# Substitutions in a nanobody against AmmeMemoRadiSam system protein B

The starting design was a 113-residue nanobody modelled against a largely helical face of AmmeMemoRadiSam system protein B from Thermococci.

Target sequence: MVIASTDMMHYGYAYGYMPFRARGDDLLGRIREWDFRVIQKILEFDYKGMFDEIRKMDHTMCGPGGVATAIVFSRLSGAVEAEVLHYTTSFEVSRSTDAIVGYVSIVMRKA

Starting nanobody: EVQLVESGGGVVQPGGSLRLSCVASRIITDEDIWAWYRQTPGNQRDWLATIFSLDGAIYADSVKGRFTVSRDNAKNTVYLQMNSLRPEDTALYYCRDLIQDYWGQGTLVTVSS

A model of the two together, with the target as the first chain:
Amino acid sequence: MVIASTDMMHYGYAYGYMPFRARGDDLLGRIREWDFRVIQKILEFDYKGMFDEIRKMDHTMCGPGGVATAIVFSRLSGAVEAEVLHYTTSFEVSRSTDAIVGYVSIVMRKA
Amino acid sequence: EVQLVESGGGVVQPGGSLRLSCVASRIITDEDIWAWYRQTPGNQRDWLATIFSLDGAIYADSVKGRFTVSRDNAKNTVYLQMNSLRPEDTALYYCRDLIQDYWGQGTLVTVSS
Repeated sequence: MVIASTDMMHYGYAYGYMPFRARGDDLLGRIREWDFRVIQKILEFDYKGMFDEIRKMDHTMCGPGGVATAIVFSRLSGAVEAEVLHYTTSFEVSRSTDAIVGYVSIVMRKA
Repeated sequence: EVQLVESGGGVVQPGGSLRLSCVASRIITDEDIWAWYRQTPGNQRDWLATIFSLDGAIYADSVKGRFTVSRDNAKNTVYLQMNSLRPEDTALYYCRDLIQDYWGQGTLVTVSS
């Protein structure tokens, strides 16, 4: 069993990264979509696809090399399933839209 | 515990179409993200499509342009429209709640002449 946790998108004026604009609940929905485009590749153990999505989106995910290492190590250890344990954003605590960070924890395990 | 129930599978000729449904036992919210997978005997489940809270979707290369995922939050239902079906699309099709990590029981699709 391998667990990867990382910061995903760093959205907002404070980060100089706003690949889209939206209001209210639509903003959080777009942030989730942005992050899950990358997360879906991780769930498929597709580290090359993960890097391709990050490059295409100019995504601000922290430590993608470390996540790629976790993917490779988990596959060599016999992992066949991956699951999101938790996804959240800093908005759930801060209630600020000036700077929003996505967070994910993913487990990779044998069936 | 959430239950996901797939339906709409069956036997269809190559080039045909099917629409799969996945009904959830809970109210779908904007935080939900849904995926479709399929599995052939002896193989791992293959990812096909994911739909997001704002109706954005992504697809595996093998089905892009032929399959469309959609949802109806009022009916707690996610759909997979499958067009231009091929024999290699024969599989057990599953829906998955990516956030809560629940799977359906699967619905069988057979593409055969």

Residues are numbered sequentially along each chain, not by an antibody scheme. All structures and binding effects here were computed, not measured.

The binder's Ile33 (CDR1), Phe52 (CDR2), Leu98 and Ile99 (CDR3) gathered around target Phe36. CDR2 also lay along the target's helical residues from Asp26 to Gln40, while the framework reached target Glu44 and Val80. This design was the first baseline.

## S53G and L54F

In CDR2, Ser53 had no stable contact, while Leu54 rested on target Asp26, Gly29 and Arg30. Predicted affinity fell. The mutant could not be placed reliably; either a bulkier ring or a looser loop may have been responsible.

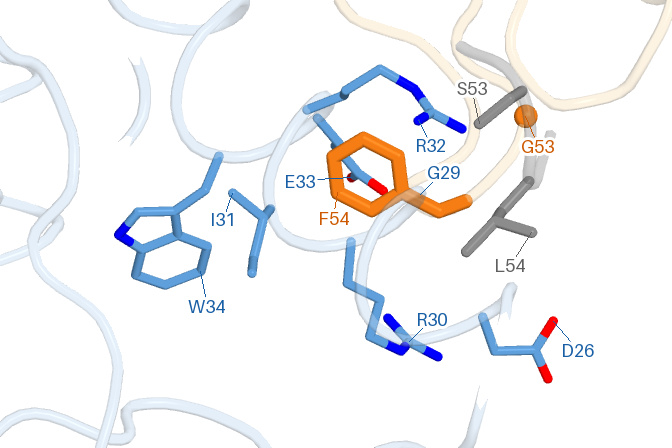
L54F and S53G overlaid on the earlier pose near target Asp26, Gly29 and Arg30, with old side chains gray, new ones orange and target residues blue. These views use one predicted model apiece and draw its polar contacts as dashes; a bond that most other predictions lack is treated as absent in the text.

## I58S, I99L and D101K

Ile58 in CDR2 touched target Arg37 and Gln40. In CDR3, Ile99 met target Phe36, and Asp101 sat against the like-charged target Glu83. The predicted effect was positive, and this mutant became the baseline.

Ser58 only grazed Arg37, Leu99 kept the Phe36 contact, and Lys101 lay against Glu83. Binder Ser53 gained contact with target Gly29 and a hydrogen bond to target Arg32. Relief of charge repulsion plausibly helped, although no substitution was tested alone.

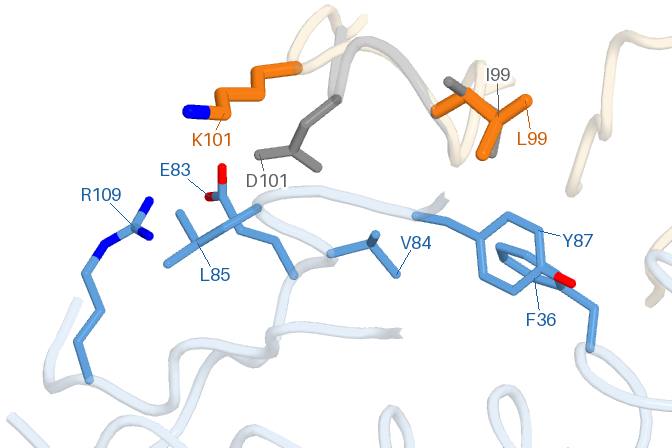
D101K and I99L with target Phe36 and Glu83.

## S58D and L99V

Ser58 brushed target Arg37, and Leu99 leaned on target Phe36. Replacing both was predicted to weaken binding greatly, and no dependable pose emerged. Valine may have been too short for the ring, but aspartate could also have contributed.

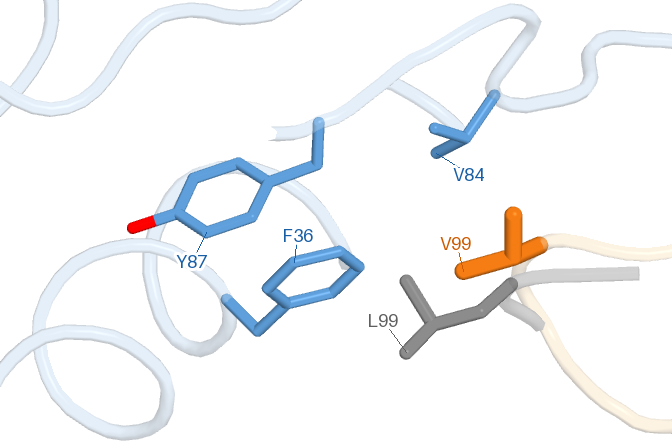
L99V overlaid on the earlier pose, with target Phe36, Val84 and Tyr87.

## E31D and S58D

Glu31 in CDR1 lay along target Arg32, and Ser58 skimmed target Arg37. By the model, this mutant was far less likely to bind. Its placement was uncertain. Both mutants containing Asp58 fared badly, casting suspicion on it without isolating it.

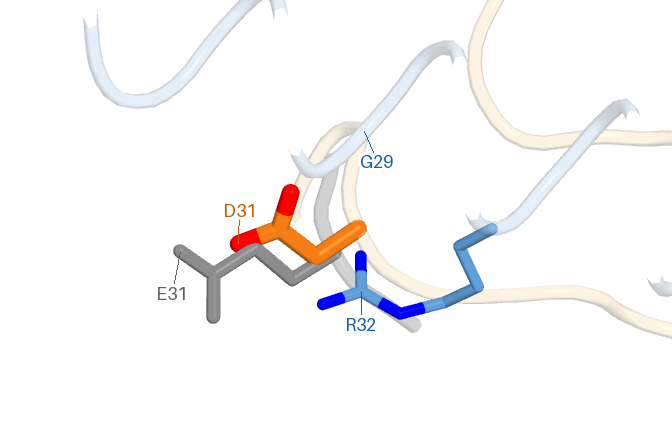
E31D with target Gly29 and Arg32.

## F52L and S53D

Phe52 covered target Glu33, Phe36 and Arg37, while Ser53 touched target Gly29 and hydrogen-bonded to Arg32. Predicted affinity dropped sharply, with no trustworthy pose. Losing the aromatic surface or adding an acid near Glu33 could explain this.

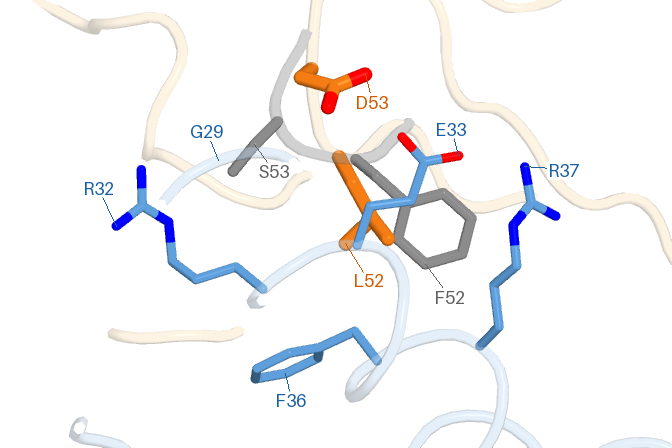
F52L and S53D overlaid on the earlier pose, with target Arg32, Glu33, Phe36 and Arg37.

## T50D, F52L and L98V

Thr50 in CDR2 hydrogen-bonded to target Gln40, Phe52 spanned target Glu33, Phe36 and Arg37, and Leu98 met target Phe36 and Leu43. The predicted effect was strongly negative. The pose was unresolved, but shrinking two hydrophobic residues while adding a charge may have undermined the central packing.

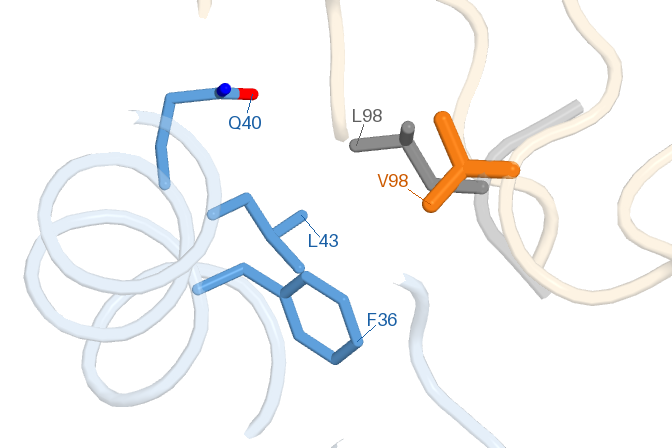
L98V overlaid on the earlier pose, with target Phe36, Gln40 and Leu43.

## I33T

Ile33 sat against target Phe36. Threonine alone made binding much less likely in the model and left no convincing pose. A smaller, polar side chain probably covered the aromatic ring poorly.

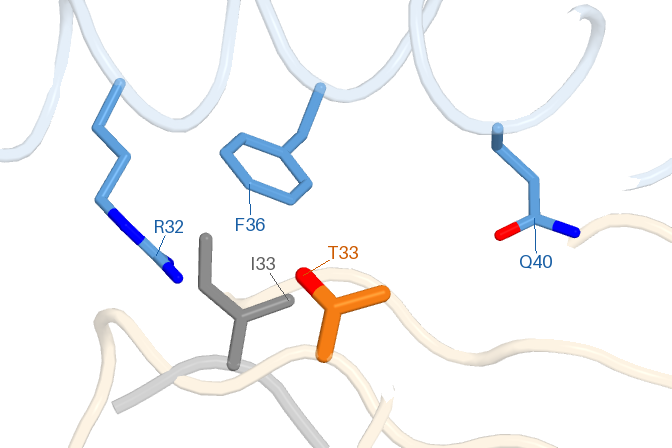
I33T with target Arg32, Phe36 and Gln40.

## I33V and G56Q

Ile33 contacted target Phe36, while Gly56 in CDR2 scarcely reached target Glu33 and Arg37. Predicted affinity fell steeply, and the complex was poorly defined. Valine's missing methyl group or glutamine's added length may have been the cause.

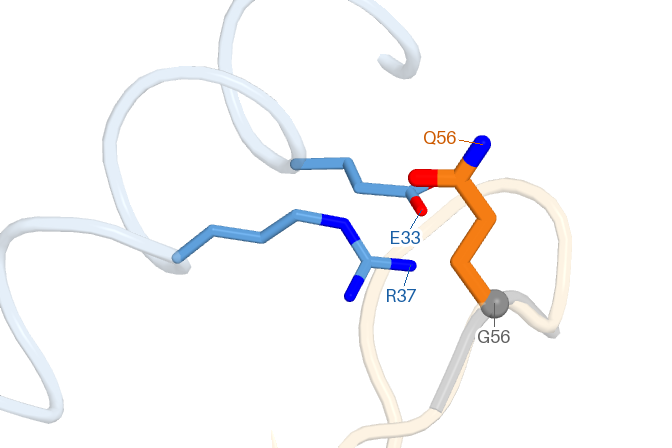
G56Q overlaid on the earlier pose, with target Glu33 and Arg37.

## R96T and K101N

In CDR3, Arg96 formed a salt bridge with target Glu83, which Lys101 also touched. The pair was predicted to weaken binding severely. No reliable pose remained, perhaps because Glu83 had lost both positive partners.

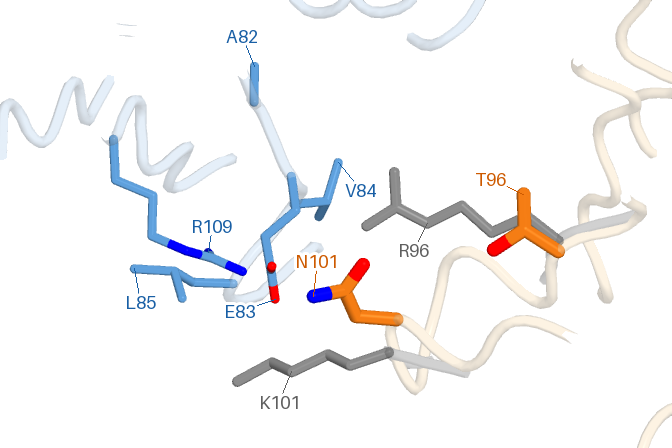
R96T and K101N overlaid on the earlier pose, around target Glu83.

## G56T

Gly56 made only glancing contact with target Glu33 and Arg37. With threonine, predicted affinity rose, and the substitution joined the baseline. Thr56 hydrogen-bonded to Glu33, suggesting that a short hydroxyl-bearing side chain suited this carboxylate.

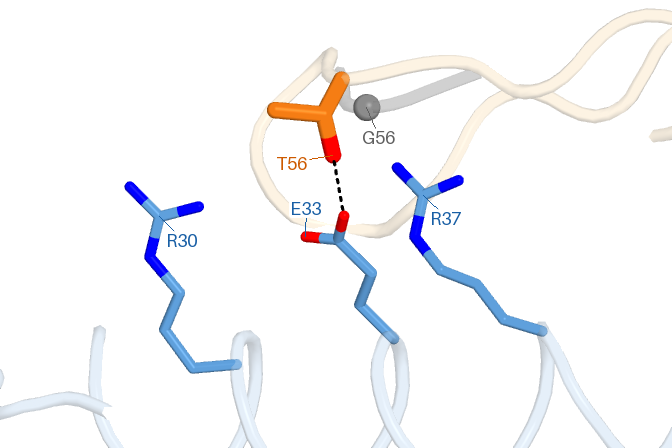
G56T with target Arg30, Glu33 and Arg37.

## S53G, D55G and K101G

Ser53 now only brushed target Gly29 and Arg32, and its CDR2 neighbour Asp55 had no regular partner. Lys101 touched target Glu83 and Leu85, hydrogen-bonding to the latter's backbone. The predicted effect was negative.

Gly53 and Gly55 made no lasting contacts, and Gly101 hardly reached Glu83. Binder Trp47 lost its hydrogen bond to target Gln40, and binder Phe52 left target Arg37. Lost lysine contacts and added flexibility were both plausible causes.

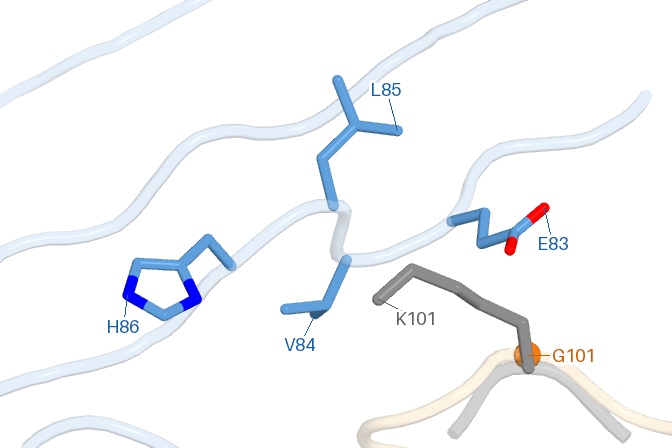
K101G with target Glu83 and Leu85.

## W34L and R96K

Trp34 in CDR1 had no consistent target contact, and Arg96 by now only grazed target Ala82 and Glu83. The model rated this mutant more likely to bind, making it the baseline.

Neither new residue engaged the target steadily. Binder Asp30 and Ala57 gained backbone hydrogen bonds to target Arg32 and Arg37, respectively, though Asp30 also approached the like-charged target Asp25. Binder Glu31 left Arg32, and binder Thr50 lost its bond to target Gln40. The benefit may have come indirectly, through loop repositioning.

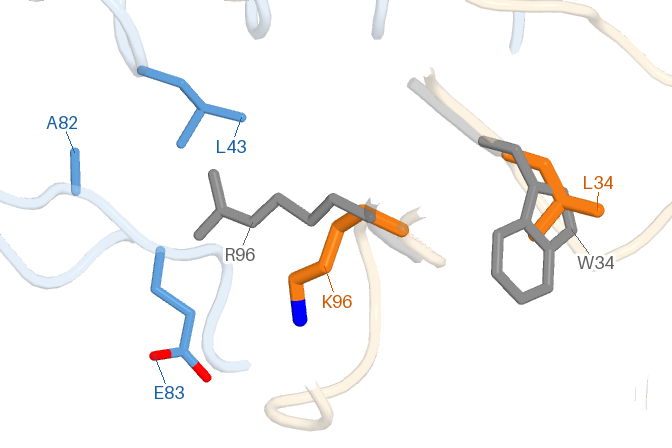
W34L and R96K with target Leu43, Ala82 and Glu83.

## A57Y and Q100R

Ala57 in CDR2 had a backbone hydrogen bond to target Arg37, and Gln100 in CDR3 lightly touched target Glu83. Predicted affinity plunged. Without a credible pose, the contacts offered no explanation.

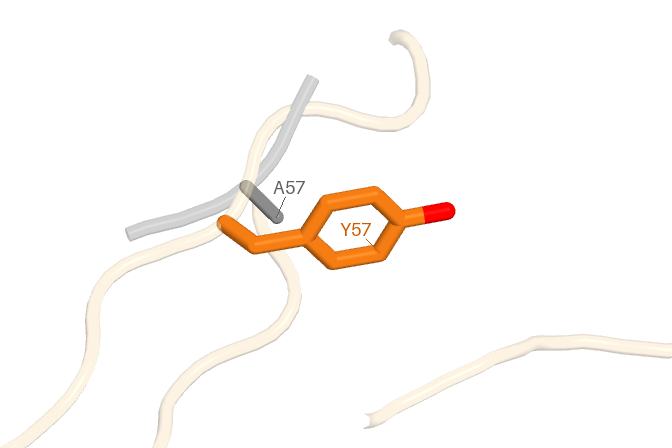
A57Y, with no target residue close enough to draw.

## L54S

Leu54 rested on target Asp26 and Arg30. Serine was predicted to weaken binding. It hydrogen-bonded to target Glu33, while binder Ala57 lost its bond to target Arg37. The new polar contact apparently could not replace leucine's packing.

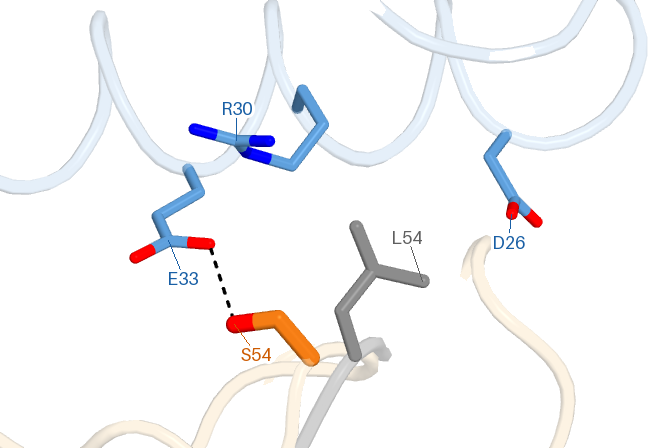
L54S with target Asp26, Arg30 and Glu33.

## T56D

Thr56 hydrogen-bonded to target Glu33. Aspartate had a large negative predicted effect, with no well-defined pose. It probably replaced a hydrogen-bond donor with a charge that Glu33 repelled.

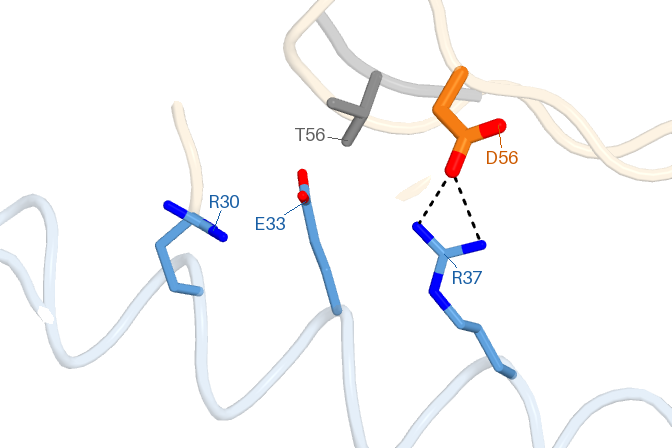
T56D with target Arg30, Glu33 and Arg37.

## L54E

The baseline's Leu54 still lay against target Asp26 and Arg30. With glutamate, predicted affinity fell a long way. Glu54 found no stable partner, and binder Phe52 lost target Arg37. Binder Thr56 touched target Glu33 without its hydrogen bond. Besides giving up leucine's packing, the acid may have been repelled by Asp26 and Glu33.

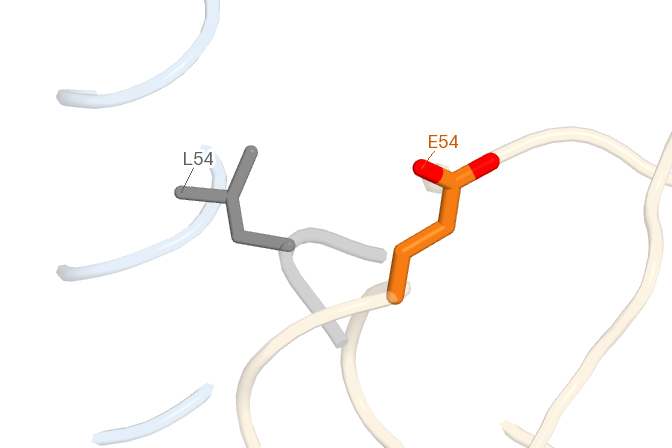
L54E with the old binder overlaid on the new pose and no target residue close enough to draw.

## I33Y

Ile33 was seated on target Phe36. The tyrosine mutant was far less likely to bind, by the model, and could not be positioned with confidence. Together with the threonine and valine mutants, this suggested a snug site suited to isoleucine's size and shape.

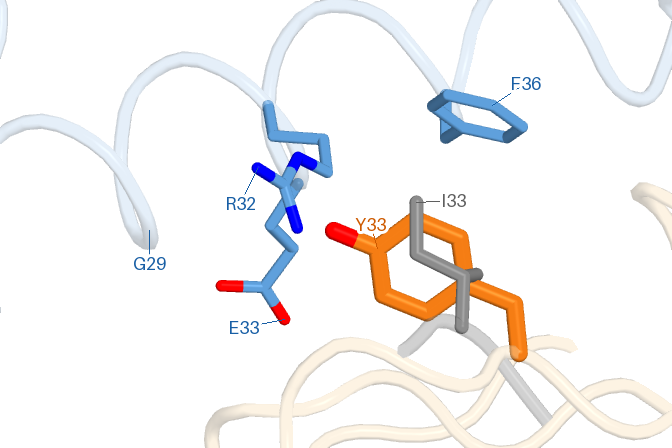
I33Y with target Arg32, Glu33 and Phe36.

## F52W and L99M

Phe52 contacted target Glu33 and Arg37, and Leu99 touched target Phe36 and Val84. These substitutions were predicted to weaken binding greatly.

Trp52 added Phe36 to its contacts, while Met99 met target Arg32, Phe36 and Tyr87. Among other shifts, binder Trp47 lost its hydrogen bond to target Gln40, and binder Leu54 left target Asp26. The new side chains may have displaced their neighbours, so wider contact did not mean a better fit.

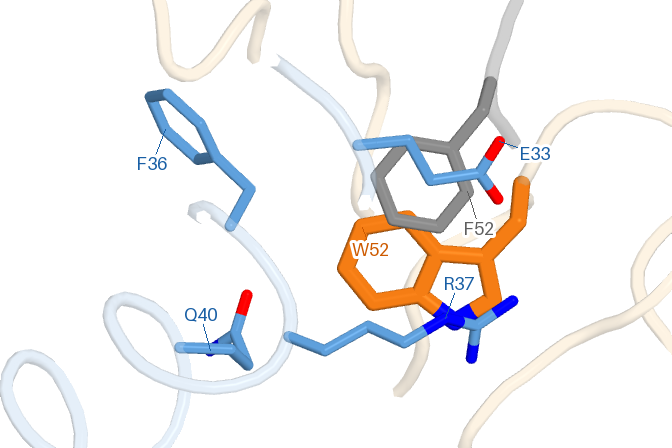
F52W with target Glu33, Phe36, Arg37 and Gln40.

## The final design and what the target favored

Best design: EVQLVESGGGVVQPGGSLRLSCVASRIITDEDILAWYRQTPGNQRDWLATIFSLDTASYADSVKGRFTVSRDNAKNTVYLQMNSLRPEDTALYYCKDLLQKYWGQGTLVTVSS

It carried W34L, G56T, I58S, R96K, I99L and D101K. Its predicted binding was far better than the start's, with moderate confidence in the interface.

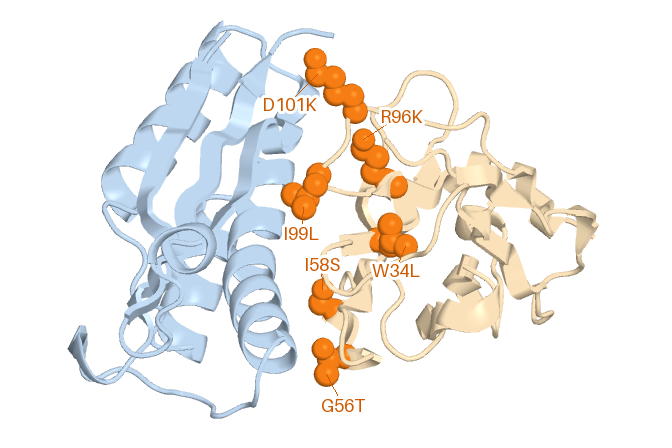
The final complex, with the target pale blue, the binder pale orange and side chains that differ from the start as orange spheres.

The predictions favored aliphatic side chains around target Phe36: binder Ile33, Leu98 and Leu99, with the clearest evidence for Ile33. In CDR2, they favored Phe52 across target Glu33 and Arg37, Leu54 against target Asp26 and Arg30, and a small donor, Thr56, for Glu33. Near target Glu83, positive binder residues at 96 and 101 appeared preferable, though these were only tested in combinations. Binder Asp30 paired with target Arg32, and framework Gln44 and Trp47 added contacts, but none of these was varied.

The predictions argued against acids at binder positions 54 and 56, serine at 54, and threonine or tyrosine at 33. Less directly, they discouraged Asp58, resizing Phe52 and adding glycines to the loops.